Q: The target is sporulation protein YqfC from Ferroacidibacillus organovorans: MRRTWRERTERFAGDVLQIPKDTLSRLPRVTLIKDMQAVVENYTGIRSYGSQEICIAFVDQELVLQGEGMEIRSIYPEEIVIEGRILATAWRN

The starting binder is an antibody Fv: VH: QVQLVESGPGLVQPSQSLSITCTVSGFSSTNHVDHWVRQSPGKGLEWLGVIYSFGLTLYNAAFISRLSITKDNSKSQVFFKMNSLQPNDTAVYYCDRSEFGKGFLEYWGQGTLVTVSA VL: DVLMTQSPLSLPVSLGDQASISCRSSQTLVKRRSQRYLEWYLQKPGQSPKLLIYKVSNRAYGVPDRFSGSGSGTDFTLKISRVEAEDLGVYYCFQGGDRTATFGGGTKLEIK

Where do they meet?

A: All structures and binding effects here are computed, not observed. Binder residues are marked HC (heavy chain) or LC (light chain), unmarked residues are the target's, and numbering runs sequentially along each chain.

The HC loops cover a largely hydrophobic surface including V16, L17, Y49, I72 and I75. The LC loops gather around Y76 and the acidic E78 and E79.

Q: The first step is HC G55V, at a CDR-H2 glycine that grazes Y49. Relative to the start, is the variant predicted to bind more tightly or more loosely?

A: More loosely. It has no reliable pose, so the cause is uncertain, but a branched valine may restrict a loop shape that glycine allows.

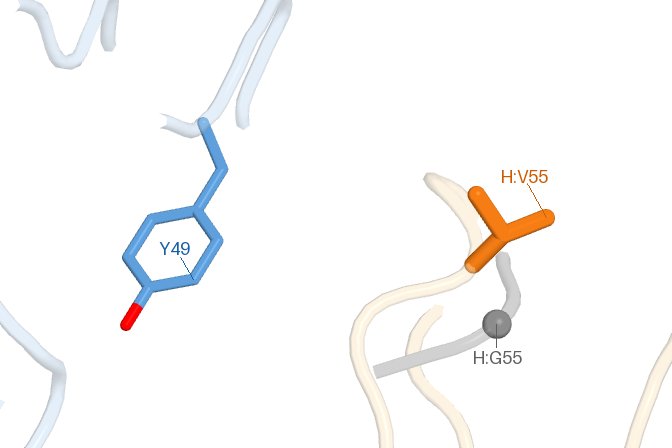
HC G55V near Y49, with the old residue gray, the new one orange and the target blue. These views use one predicted model apiece and draw its polar contacts as dashes; the description keeps to bonds found in a majority of the models.

Q: HC N31, in CDR-H1, lies against Q18 and hydrogen-bonds to its backbone. Briefly, how does HC N31D change binding?

A: It erodes predicted binding, and the pose is uncertain. Aspartate keeps the shape but adds charge and lacks the amide's hydrogen-bond donor, which the backbone contact may need.

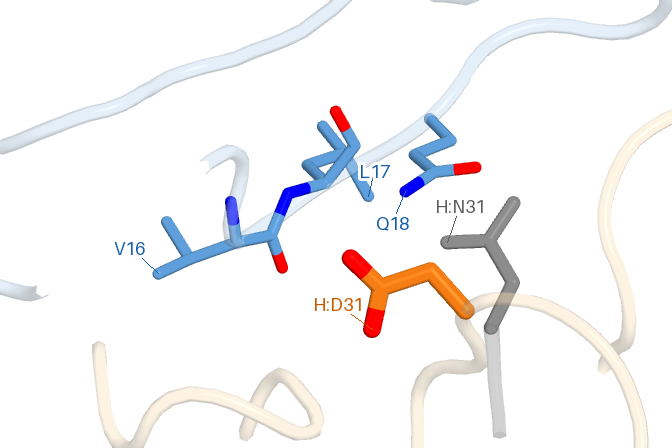
HC N31D laid onto the earlier pose, beside V16, L17 and Q18.

Q: LC Y37, in CDR-L1, rests on Y76 and hydrogen-bonds to E78. How would binding shift with LC Y37H?

A: It would likely weaken. No dependable pose is predicted; the shorter histidine may be unable to reach both partners.

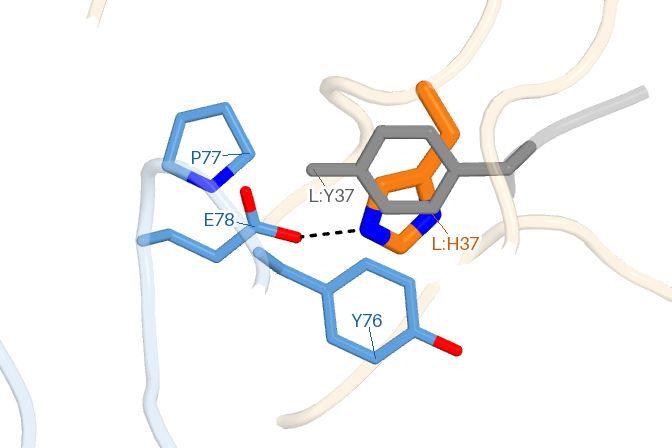
LC Y37H with Y76, P77 and E78.

Q: LC G97, in CDR-L3, just brushes Y76. Is LC G97R modelled as a tighter or a looser binder?

A: Much looser, with no convincing pose. Arginine may be too bulky for the space beside Y76, which the flanking LC G96 and LC D98 hold through backbone hydrogen bonds.

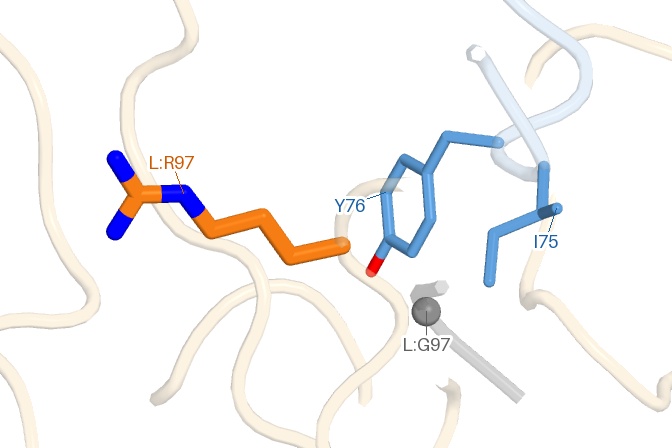
LC G97R with I75 and Y76.

Q: What does HC N31H, replacing the asparagine bonded to Q18, do to binding?

A: It reduces predicted binding. Histidine still lies against Q18 but loses the hydrogen bond, suggesting that contact alone is not enough.

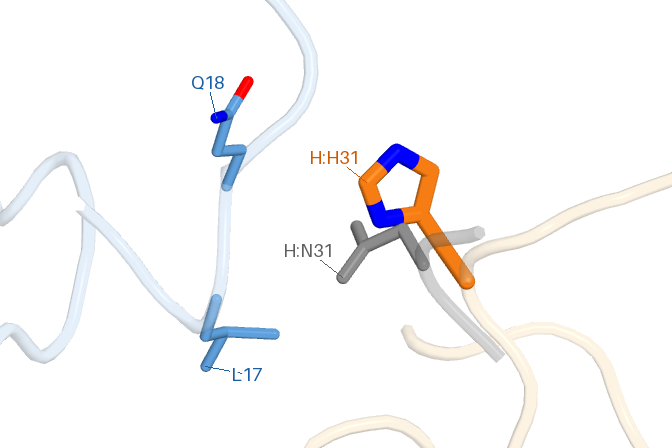
HC N31H with L17 and Q18.

Q: LC K55, in CDR-L2, forms a salt bridge with E78. What if the binder takes on LC K55H?

A: Binding is expected to weaken sharply, and the variant cannot be placed reliably. Histidine is shorter and mostly uncharged at neutral pH, so it probably cannot sustain the bridge.

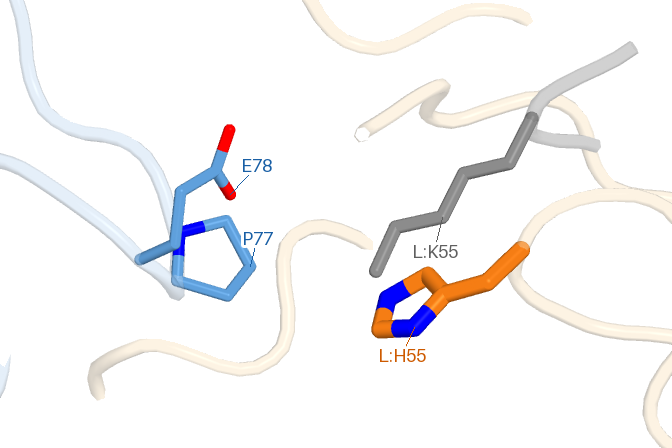
LC K55H with P77 and E78.

Q: HC N31G removes the side chain that meets Q18. Is the prediction tighter or looser?

A: Looser, with an unsettled pose. Loss of the amide is again a plausible cause, perhaps along with a floppier loop.

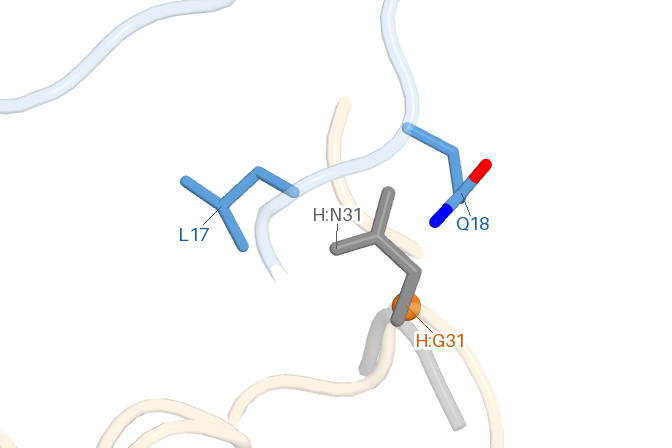
HC N31G with L17 and Q18.

Q: LC R32, in CDR-L1, contacts Y76 and forms a salt bridge with E79. How does LC R32L change binding?

A: It leaves predicted binding about as is, and is not kept. Leucine makes no lasting target contact, so this bridge seems dispensable, perhaps because water competes well for its charges.

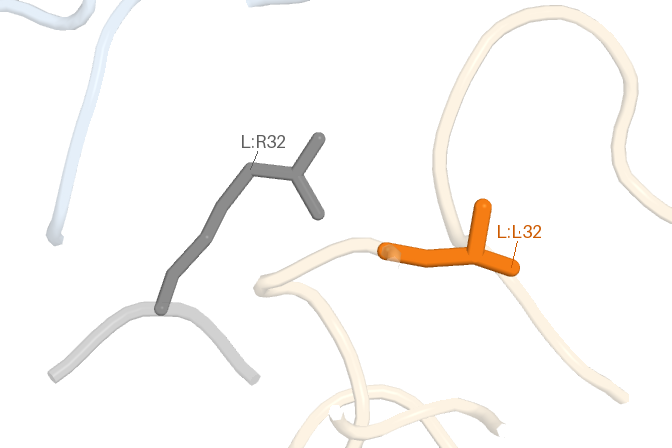
LC R32L, with the old binder laid onto the new pose and no target residue near enough to draw.

Q: HC F54, in CDR-H2, sits against V16, L17 and Y49. How would binding shift with HC F54G?

A: It would probably weaken greatly, and no trustworthy pose is predicted. Removing the ring likely leaves this hydrophobic patch uncovered.

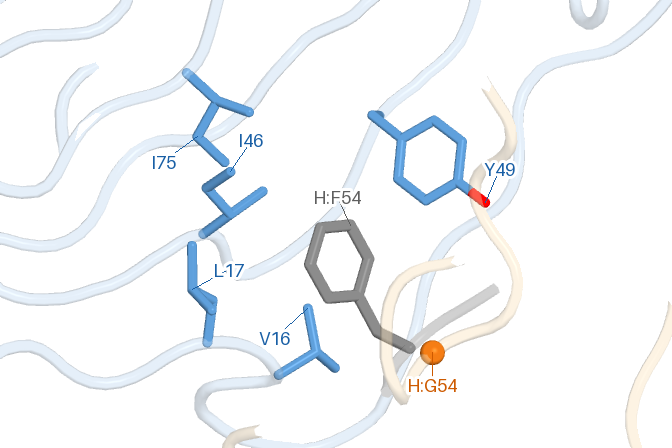
HC F54G laid onto the earlier pose, with V16, L17, I46, Y49 and I75.

Q: LC Y37S replaces the tyrosine that meets Y76 and E78. Tighter or looser?

A: Looser in the prediction, with no clear pose. Serine has a hydroxyl but little reach. Taken with histidine, it suggests that this position needs both the ring and the hydroxyl at its tip.

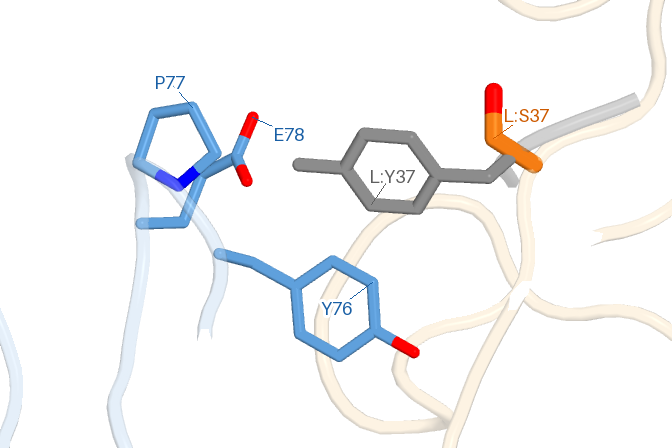
LC Y37S laid onto the earlier pose, with Y76, P77 and E78.

Q: The running best is still the start, where HC G101, in CDR-H3, only skims P77. What does HC G101M do?

A: It boosts predicted binding and becomes the running best. Methionine lies against Y43, T44 and P77, plausibly burying surface that glycine leaves open.

The pose also moves. HC N31 switches its hydrogen bond from the backbone of Q18 to that of T44, and HC F54 trades V16 and L17 for I72 and I75. Some of the gain may come from this rearrangement.

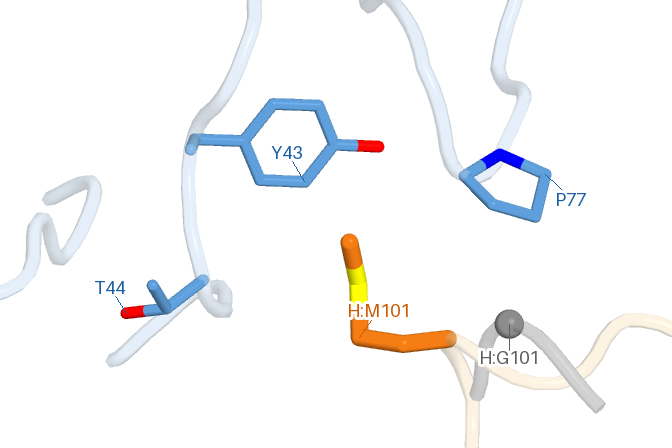
HC G101M with Y43, T44 and P77, the old binder laid onto the new pose.

Q: In that design, HC L56 of CDR-H2 contacts Y49 and I72. How would binding respond to HC L56K?

A: It is predicted to weaken. Lysine keeps both contacts, adds I75 and hydrogen-bonds to the I72 backbone. The cost of holding a charge against hydrophobic surface may outweigh those additions.

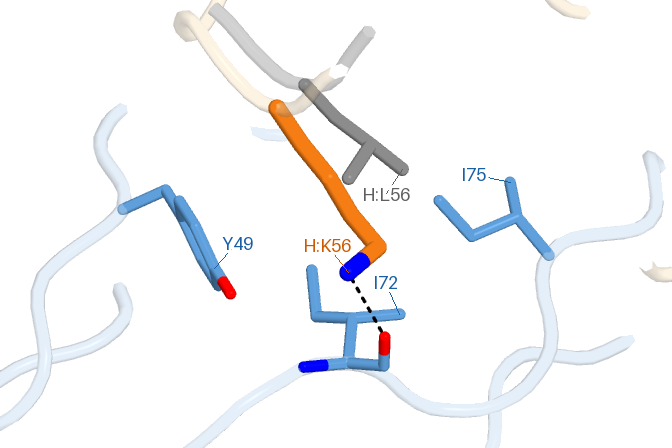
HC L56K with Y49, I72 and I75.

Q: With HC N31 now bonded to the T44 backbone, is HC N31S tighter or looser than the running best?

A: Looser, as modelled. Serine finds no stable contact and HC M101 loses Y43, although LC R32 gains a hydrogen bond to S74. Serine may be too short to stand in for the amide.

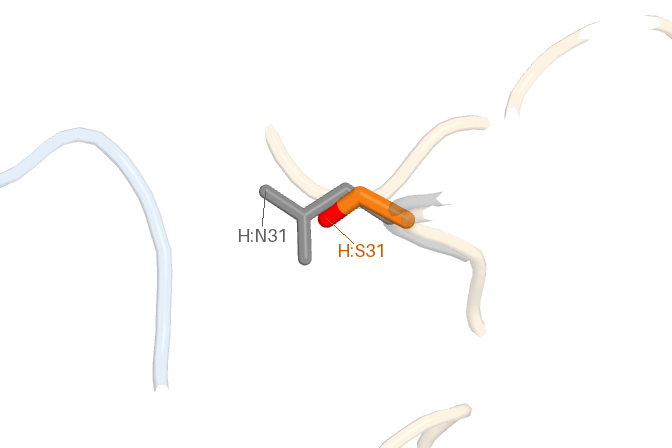
HC N31S, with the old binder laid onto the new pose and no target residue near enough to draw.

Q: LC Q35, in CDR-L1, now scarcely reaches E78. How does LC Q35I affect binding?

A: Predicted binding stays about level, so the replacement is not carried forward. Isoleucine settles against E78, while LC R33 loses its own E78 contact and a hydrogen bond to N42. The changes may cancel.

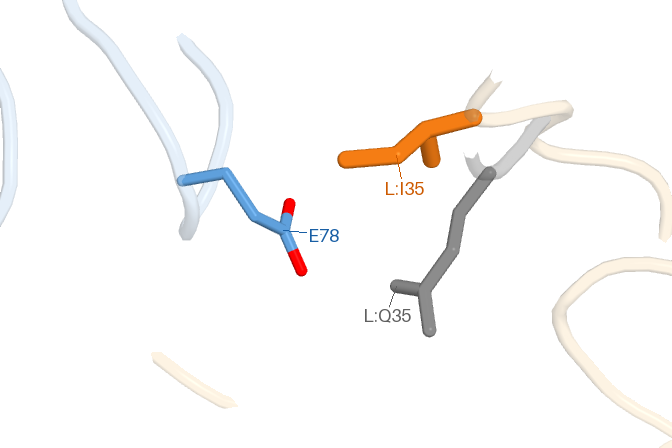
LC Q35I with E78, the old binder laid onto the new pose.

Q: HC F100, in CDR-H3, presses against Y43 and I75. How would binding shift with HC F100L?

A: It is expected to strengthen, and this replacement joins HC G101M in the running best. Leucine keeps only I75, and the HC N31 hydrogen bond moves from the T44 backbone to that of I46. The contacts do not clearly explain the gain; the smaller side chain may simply fit more easily.

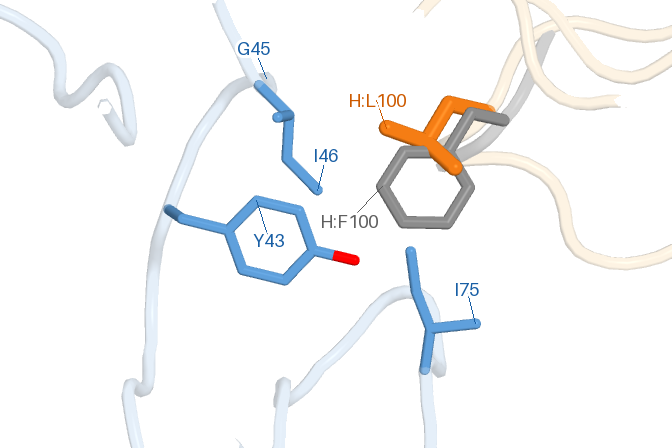
HC F100L with Y43, G45, I46 and I75, the old binder laid onto the new pose.

Q: LC R99, in CDR-L3, hydrogen-bonds to the backbones of I72 and R73, close to the positive charge of R73. Is LC R99S tighter or looser?

A: Looser, by prediction. Serine holds no consistent contact, the pose moves, and LC R33 loses a hydrogen bond to the S25 backbone. The arginine's hydrogen bonds seem to be worth more than any repulsion costs.

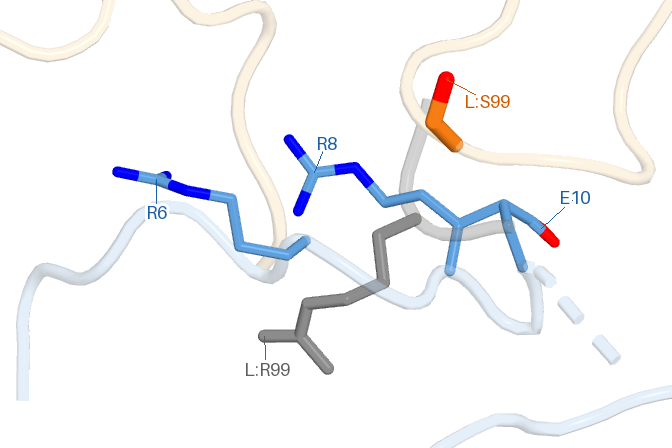
LC R99S with target R6, R8 and E10, the old binder laid onto the new pose.

Q: HC Y52, in CDR-H2, leans on I75. What does HC Y52F do to binding?

A: It leaves computed binding much the same and is not adopted. Phenylalanine keeps the I75 contact, suggesting that the hydroxyl matters little, although the LC D98 backbone loses its hydrogen bond to Y76.

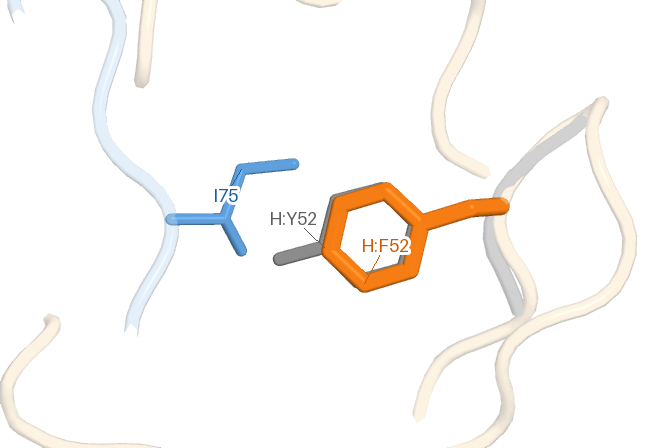
HC Y52F with I75.

Q: Which design is best overall?

A: The one carrying HC F100L and HC G101M. It is predicted to bind far better than the start, with moderate confidence in its modelled interface.

Its sequence is: VH: QVQLVESGPGLVQPSQSLSITCTVSGFSSTNHVDHWVRQSPGKGLEWLGVIYSFGLTLYNAAFISRLSITKDNSKSQVFFKMNSLQPNDTAVYYCDRSELMKGFLEYWGQGTLVTVSA VL: DVLMTQSPLSLPVSLGDQASISCRSSQTLVKRRSQRYLEWYLQKPGQSPKLLIYKVSNRAYGVPDRFSGSGSGTDFTLKISRVEAEDLGVYYCFQGGDRTATFGGGTKLEIK

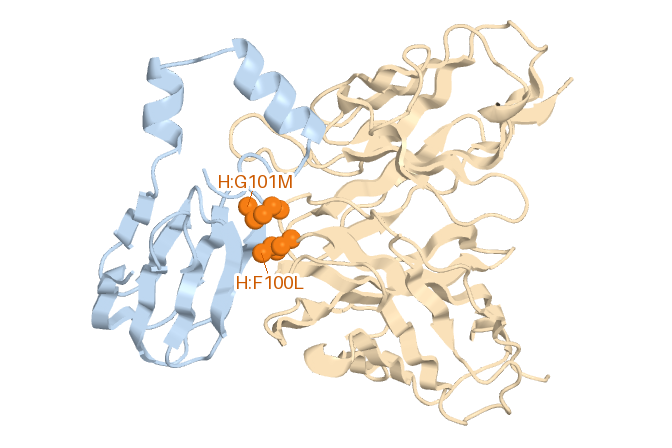
The whole final complex, with the target pale blue, the binder pale orange and the side chains changed by HC F100L and HC G101M as orange spheres.

Q: What does this target want from a binder?

A: On the HC side, the predictions favor well-fitted hydrophobic side chains: HC M101 against Y43, T44 and P77, HC L100 and an aromatic ring at HC 52 against I75, and HC F54 and HC L56 over Y49 and I72. At HC 31 they favor asparagine, which hydrogen-bonds to the target backbone, over every alternative tried.

On the LC side, they favor polar groups with reach: LC Y37 and LC K55 for E78, and LC R99 for the backbone of I72 and R73. LC R32 and LC Q35 appear more tolerant, each accepting a hydrophobic replacement with little change.

Above all, they argue against removing the HC F54 ring, giving up the LC K55 salt bridge or putting arginine at LC 97. They also disfavor valine at HC 55, lysine at HC 56, and shorter side chains at LC 37 and LC 99.